Mutating a nanobody against a bacterial DUF2321 protein

A tryptophan sits among charged and hydrophobic neighbours in the loops that form most of this site on a bacterial DUF2321 domain-containing protein. The binder is a 120-residue nanobody. All structures and outcomes here come from comparing computer-predicted interfaces, and none is measured.

Target sequence: MHENWYDTAQICLNGHIANARWVSRPQHNQDFCTKCGAKTIINCVACESPIRGYYHIPGVAAPNPRAVPAYCYNCGKAYPWTEAALKAARDLSDDLDGLSKEEKDKLKGTLDDLVKDSPQTAVAAGRFERLLSKAGKSASESFRQILVDVVSETAKKIIFPDR

Starting nanobody: EVQLAESGGGLVEPGGSLRLSCAASGRISDLNSMGWGRQAPGKQRELVATIVDDTVIYYVDSVKGRFTISRDNAKNTVYLQMNSLKPEDTAVYYCNARPGPSTEPNPKSWGQGTQVTVSS

Backbone model:
């Protein structure tokens, strides 16, 4: 049977892909991330659906995926690395010196929309970028480090345009 | 083979607290995650909380802010601190553990359960 199918991705808790082909290339399975040493998982934490990895098309050799999924395709639950990035972004928002409490709350209020790719994402990204510019350049670099790999491409182009 | 032994269940009034414990023994050197599930009468078992090493990676929405999972790696024991308990938390609570993804097959192991009853 020659059908298209998703392999299982083995991804560390910090969102680094350890093996995009856990099923078809089991010789590369590993319990720890070679980039950061964190343990790896292969299933959604809520519904246990396999994390989607390499997409097999018969007769086609494609590159392994570079990006990790932010949310489970089956139940919509955020993956641990998505939750960790959002929490770190909220904590950083609370520690900013250049914003009022109201401005910090507005900044935190955009975060969920930055990760999703919805009609509201560009609006949220614009608001985030304006508030972030008030907080200063060092804050912008800190948020890039936390968020660049988990925000949608729409948000990334607005907030982190040089990458 | 991993053996899981739960304790700490009981009867408590709404608003009360309980602390569940689960000790892992046997083949424990390759465990990746430990956690808790629960099954109320007539319902399917649901995952409640999961911890990998010292990192909590999951709480079901209905318990966030009320339950805290923690792990004592020296004792291979996981805990569930259950505060502000509600009648809908009534269930048999099961400990679970899963080995690292290098182990195939990679199923969860489950304990025998401890009863938690929240009743006025």
């Amino acid at each position: 049977m020659h059908e298209n199918w998703y392999d299982t991705a083995q991804i560390c808790l910090n969102g680094h892909i350890a093996n995009a082909r856990w099923v078809s290339r089991p010789q590369h399975n590993q319990d720890f991330c070679t980039k950061c040493g964190a343990k790896t998982i292969i299933n959604c934490v809520a519904c246990e659906s396999p994390i989607r990895g390499y997409y097999h098309i018969p007769g086609v050799a494609a590159p392994n995926p570079r990006a990790v999924p932010a949310y489970c395709y089956n139940c919509g639950k955020a993956y641990p690395w998505t939750e960790a990035a959002l929490k770190a972004a909220r904590d950083l928002s609370d520690d900013l010196d250049g914003l009022s409490k109201e401005e910090k709350d507005k900044l935190k209020g955009t975060l969920d929309d930055l990760v999703k790719d919805s009609p509201q994402t560009a609006v949220a990204a614009g608001r985030f970028e304006r508030l972030l510019s008030k907080a200063g350049k060092s804050a912008s670099e800190s948020f890039r480090q936390i968020l660049v790999d988990v925000v949608s491409e729409t948000a990334k182009k607005i907030i982190f345009p040089d990458r | 083979e991993v053996q899981l032994a739960e304790s700490g269940g009981g009867l408590v009034e709404p608003g009360g607290s309980l602390r569940l414990s689960c000790a892992a023994s046997g083949r424990i050197s390759d465990l990746n995650s430990m956690g808790w599930g629960r099954q109320a009468p007539g319902k399917q078992r649901e995952l409640v909380a999961t911890i990998v090493d010292d990192t909590v990676i999951y709480y079901v929405d209905s318990v966030k802010g009320r339950f805290t999972i923690s792990r004592d790696n020296a004792k291979n024991t996981v805990y569930l601190q259950m505060n502000s308990l509600k009648p809908e938390d009534t269930a048999v609570y099961y400990c679970n553990a899963r080995p690292g993804p290098s182990t195939e097959p990679n199923p969860k192991s489950w304990g025998q359960g401890t009863q938690v009853t929240v009743s006025s």

Residues are numbered sequentially along each chain, without an antibody numbering scheme. Each variant is made from the best design so far, initially the starting nanobody, and compared with it.

1. How does P101A rank, given that Pro101 in CDR3 rests against the target's Gln10, Thr40, Ile41 and Ile42 and makes a backbone hydrogen bond to Trp22? It is predicted to be about level, and is not kept. Alanine retains Gln10, Ile41 and the Trp22 bond and adds a backbone bond to Asp31, while the binder's Asn106 picks up Ile42. A small side chain seems sufficient here.

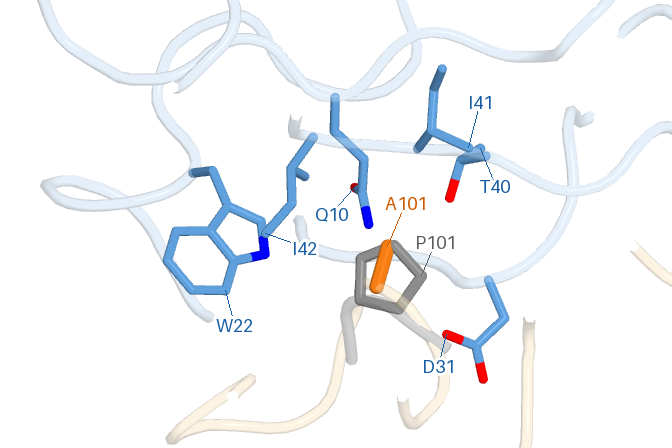
P101A beside target Gln10, Trp22, Asp31 and Thr40 to Ile42, with the old side chain gray, the new one orange and target residues blue. The close-ups each come from a single predicted structure, whose polar contacts are dashed; the text counts only contacts that most of the models share.

2. What happens to binding with D53K, at a CDR2 aspartate that lies against the target's Lys39 and forms a salt bridge with it? Predicted binding falls sharply, and the variant cannot be docked reliably. The mutation probably turns an attraction into a repulsion between lysines.

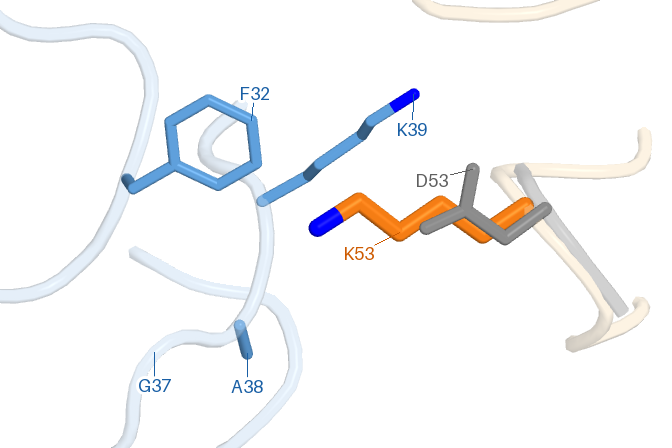
D53K, overlaid on the earlier design's pose, near target Phe32, Gly37, Ala38 and Lys39.

3. Does V52S, which replaces a CDR2 valine touching the target's Leu13 and Lys39, outperform the best design so far? No, it is predicted to underperform. Serine only grazes Lys39. The binder also loses the hydrogen bond from Asn32 to Thr40 and the packing of Asp53 on Lys39 and Pro101 on Gln10. Valine's hydrophobic bulk may help seat the surrounding loops.

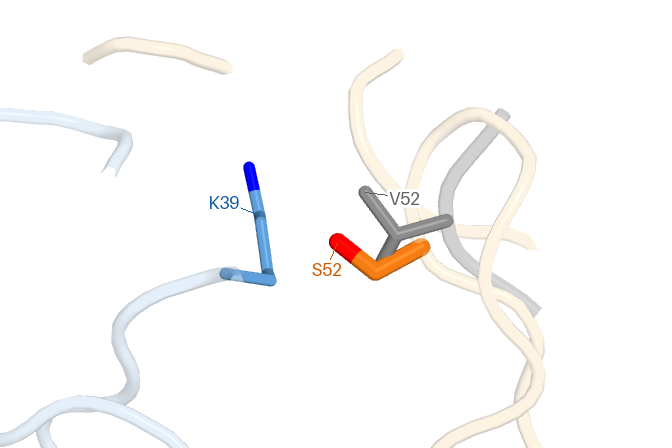
V52S near target Lys39, with the old binder overlaid on the new pose.

4. Does binding go down after P101H, at the CDR3 proline nestled against the target's Gln10, Trp22 and Thr40 to Ile42? Yes, the predicted drop is large, and no dependable binding arrangement emerges. Since alanine is tolerated, the likely problem is that histidine's ring is too big for the space.

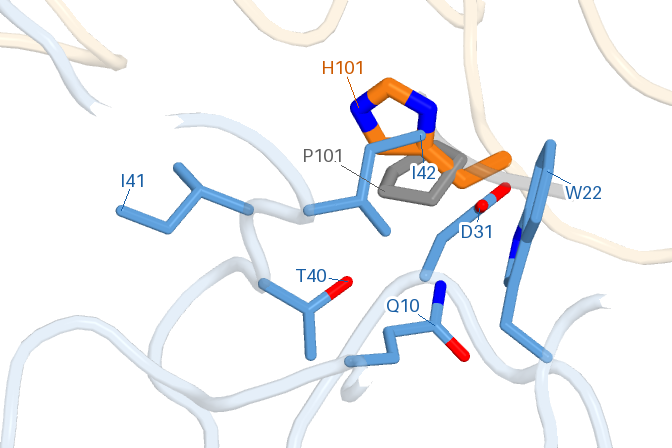
P101H among target Gln10, Trp22, Asp31 and Thr40 to Ile42.

5. What does Y58K do to the interaction, where CDR2's Tyr58 covers the target's Val45 and Ala46? It loosens the predicted interaction greatly, leaving the nanobody's placement uncertain. The target's Lys77 is close by, so an added positive charge is plausibly repelled.

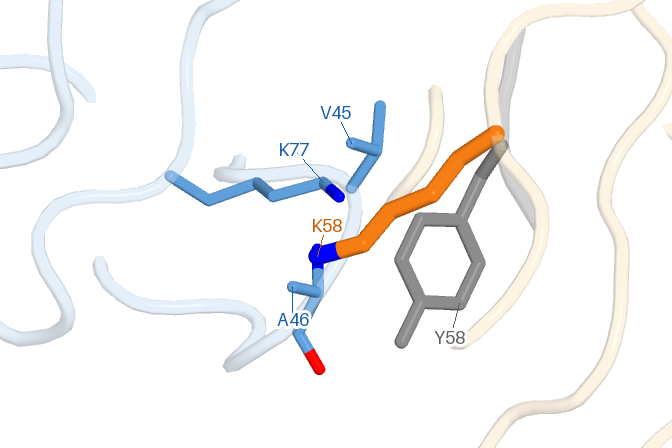
Y58K, overlaid on the earlier design's pose, near target Val45, Ala46 and Lys77.

6. Is S102G a stronger binder, a weaker one or no change, given that CDR3's Ser102 hydrogen-bonds to the target's Asp31 through both backbone and side chain? It is predicted to be much weaker, with no trustworthy model of the complex. Glycine has no side chain to offer Asp31 and may also make the loop too flexible.

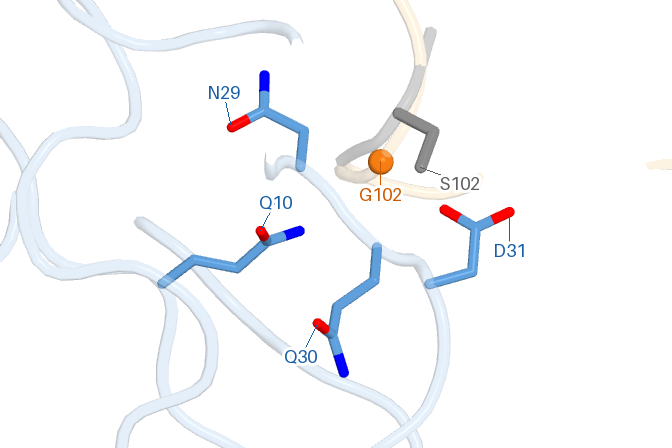
S102G near target Gln10, Asn29, Gln30 and Asp31.

7. Where does Y59F rank, at a CDR2 tyrosine with no consistent target contact? Its predicted binding is about level, so tyrosine stays. Phenylalanine just brushes the target's Lys77, and the missing hydroxyl appears to matter little.

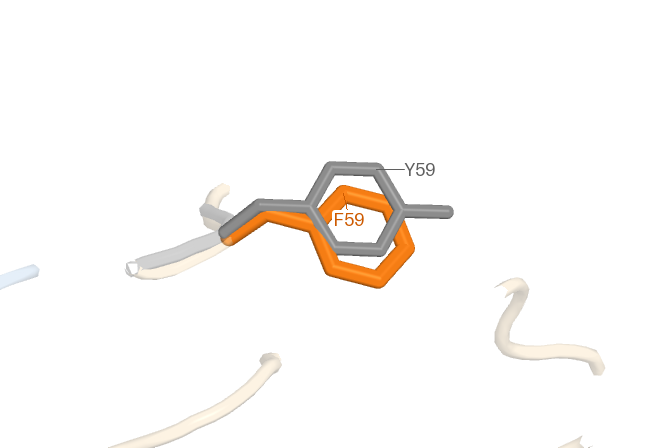
Y59F, with no target residue close enough to be drawn.

8. What becomes of binding with I57F, when CDR2's Ile57 sits against the target's Leu13, Val45 and helical Pro80? It likely goes down a long way, as the prediction finds no convincing fit. Both side chains are hydrophobic, so shape is the probable cause: a broad, rigid ring may not fit where isoleucine does.

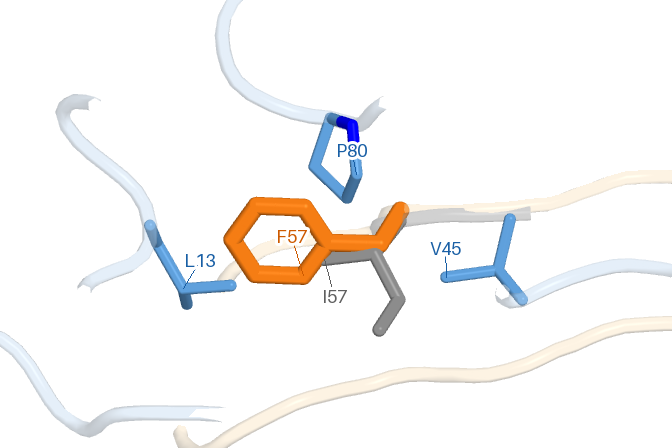
I57F, overlaid on the earlier design's pose, near target Leu13, Val45 and Pro80.

9. Does E104V, which replaces a CDR3 glutamate hydrogen-bonded to the target's Asn29, beat the best design so far? Yes, it is predicted to bind better and is carried forward. Valine settles against Trp22, and the binder's Asn106 now touches Trp22 and Ile42. A nonpolar group beside the tryptophan ring seems worth more than the lost hydrogen bond.

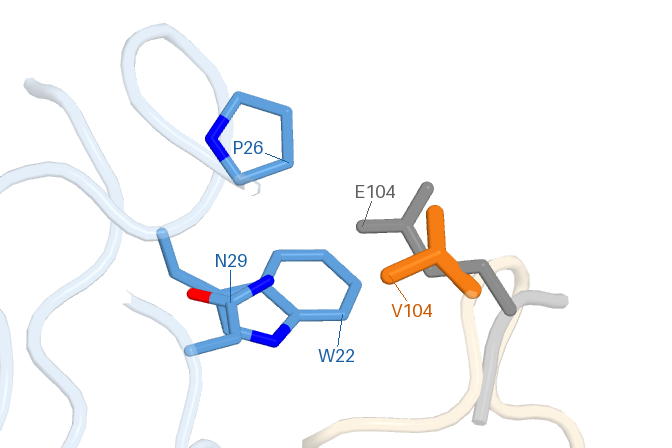
E104V near target Trp22, Pro26 and Asn29.

10. Does binding fall after R98G, where CDR3's Arg98 now has a hydrogen bond to the target's Asn43 as well as a salt bridge with Glu48? Yes, it falls steeply in the prediction, and the complex can no longer be modelled with assurance. Glycine can make neither side-chain interaction, which suggests that this arginine is an anchor.

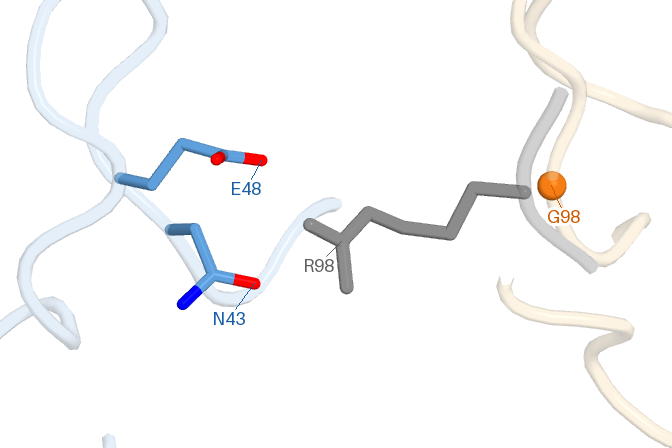
R98G, overlaid on the earlier design's pose, near target Asn43 and Glu48.

11. What does S102R do to the interaction, at the CDR3 serine that hydrogen-bonds to the target's Asp31? It tightens the predicted interaction, and the best design so far becomes E104V/S102R. Arginine lies along Asn29 and Asp31 and forms a salt bridge with the latter. The binder's Thr55 gains Leu13, while Pro101 lets go of Thr40, Ile41 and Ile42. Together with the glycine result, this suggests that the position needs a side chain that engages Asp31, preferably a positive one.

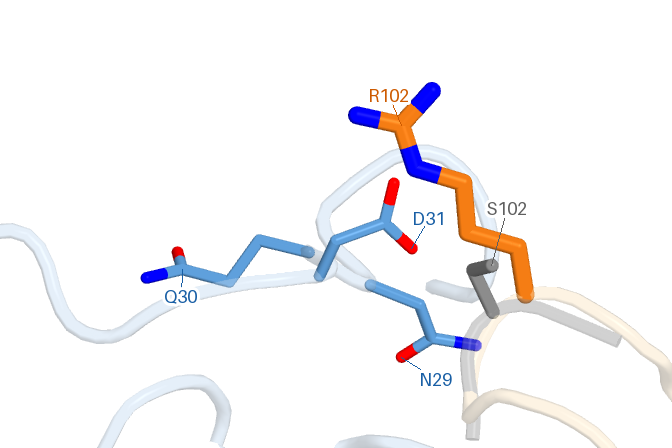
S102R near target Asn29, Gln30 and Asp31.

12. Is Y59S stronger, weaker or unchanged, given that CDR2's Tyr59 now only skims the target's Lys77? It is predicted to be a far weaker binder. Serine makes no lasting target contact, and the neighbouring Tyr58 loses a contact it has with Lys77. These small changes do not explain so large a drop. Because phenylalanine is tolerated, the ring may support the nanobody's own structure.

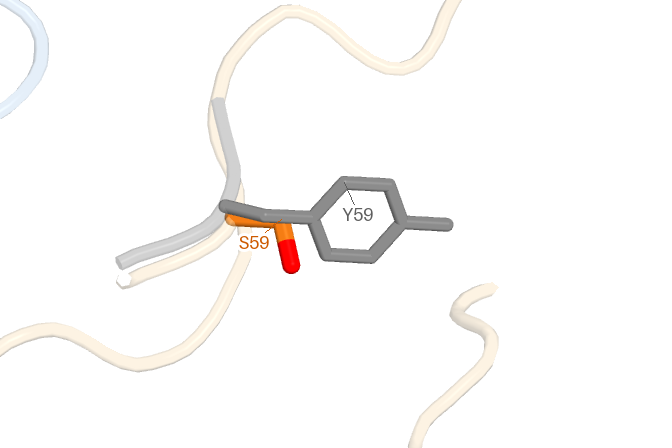
Y59S, with no target residue near enough to appear.

13. How does Y59F rank in the E104V/S102R background, where CDR2's Tyr59 lightly touches the target's Lys77? It is again predicted to be level and is not adopted. Phenylalanine has no persistent target contact, and the binder's Arg102 stops resting on Asn29. The ring, more than the hydroxyl, appears to be what counts.

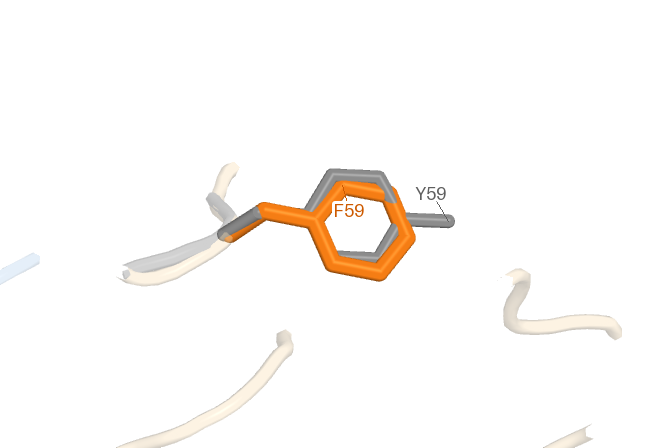
Y59F in this background, with no target residue within drawing range.

14. What happens to binding with V104D, at the CDR3 valine that leans on the target's Trp22? Predicted binding drops heavily. Aspartate still touches Trp22 and the binder's Leu31 gains a backbone hydrogen bond to Lys39, but Arg98 loses its bond to Asn43. Both acidic residues at position 104 fare worse than valine, so negative charge probably suits this spot poorly.

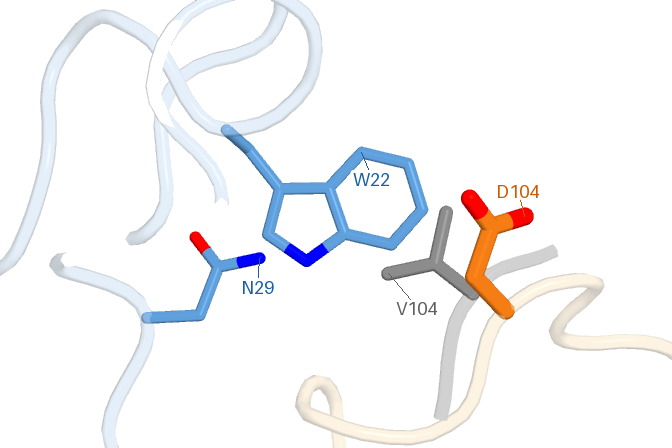
V104D near target Trp22 and Asn29.

15. Does Y58E, at the CDR2 tyrosine now touching the target's Val45, Ala46 and Lys77, outperform the best design so far? No, they are predicted to perform alike, and tyrosine is retained. Glutamate keeps Val45 and Ala46 and forms a salt bridge with Lys77. The binder's Thr50 reaches Val45, and Asn32 and Val52 gain backbone hydrogen bonds to Lys39. However, Val52 and Asp53 stop packing against Lys39, and the Asp53 salt bridge breaks, so gains and losses may cancel. The contrast with Y58K suggests that charge matters more here than an aromatic ring.

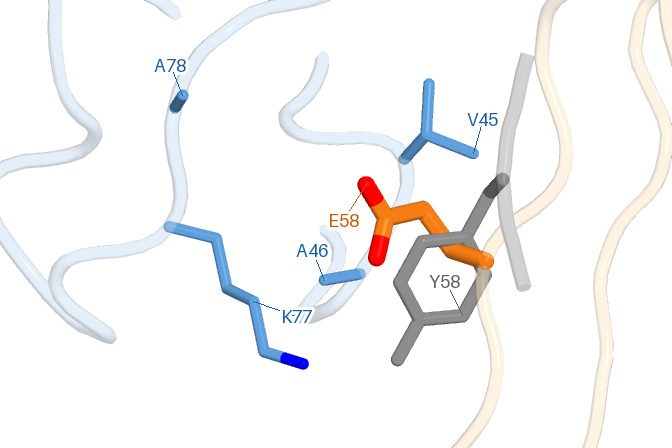
Y58E near target Val45, Ala46, Lys77 and Ala78.

16. Does binding decline after N32S, where CDR1's Asn32 hydrogen-bonds to the backbone of the target's Thr40? Yes, it is predicted to decline, and asparagine stays. Serine makes only faint contact with Lys39 and is probably too short to reach the Thr40 backbone.

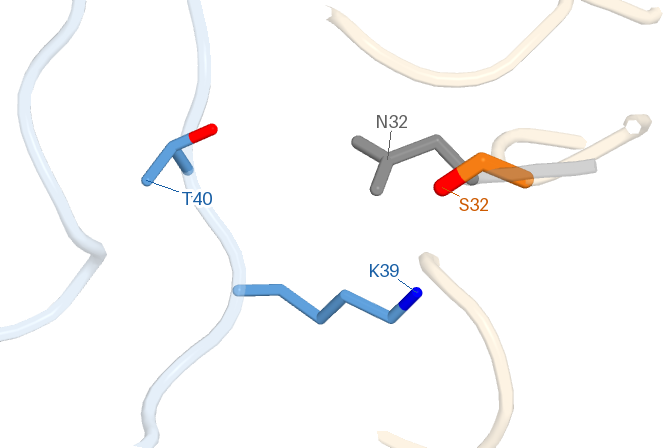
N32S near target Lys39 and Thr40.

The best design overall is E104V/S102R. It is predicted to bind far better than the starting nanobody, although confidence in its modelled interface is only moderate.

Final sequence: EVQLAESGGGLVEPGGSLRLSCAASGRISDLNSMGWGRQAPGKQRELVATIVDDTVIYYVDSVKGRFTISRDNAKNTVYLQMNSLKPEDTAVYYCNARPGPRTVPNPKSWGQGTQVTVSS

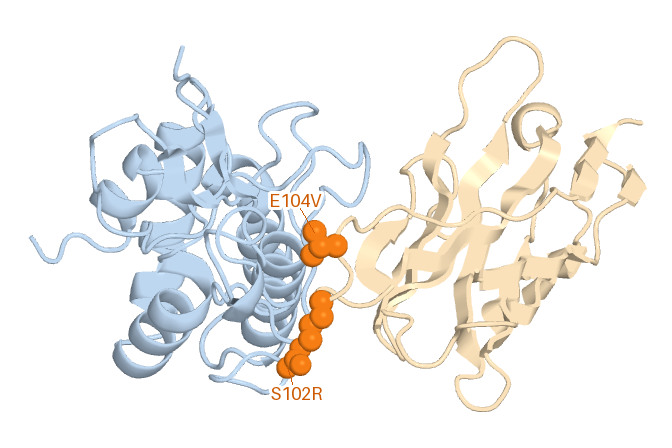
The whole final complex, with the target pale blue, the binder pale orange and the side chains that differ from the start as orange spheres.

What does this target want from a binder? The predictions favor complementary charges: arginine at binder position 102 for the target's Asp31, arginine at 98 for Glu48 and Asn43, and aspartate at 53 for Lys39. They also favor compact hydrophobic side chains, with Val104 against the target's Trp22, Val52 against Leu13 and Lys39, and Ile57 against Leu13, Val45 and Pro80.

Elsewhere on the binder, the predictions favor asparagine at 32, a small proline or alanine at 101, tyrosine or glutamate at 58, and an aromatic ring at 59 despite its scant target contact. They disfavor lysine at 53 or 58, bulky rings at 57 or 101, acids at 104, glycine at 98 or 102, and serine at 32, 52 or 59.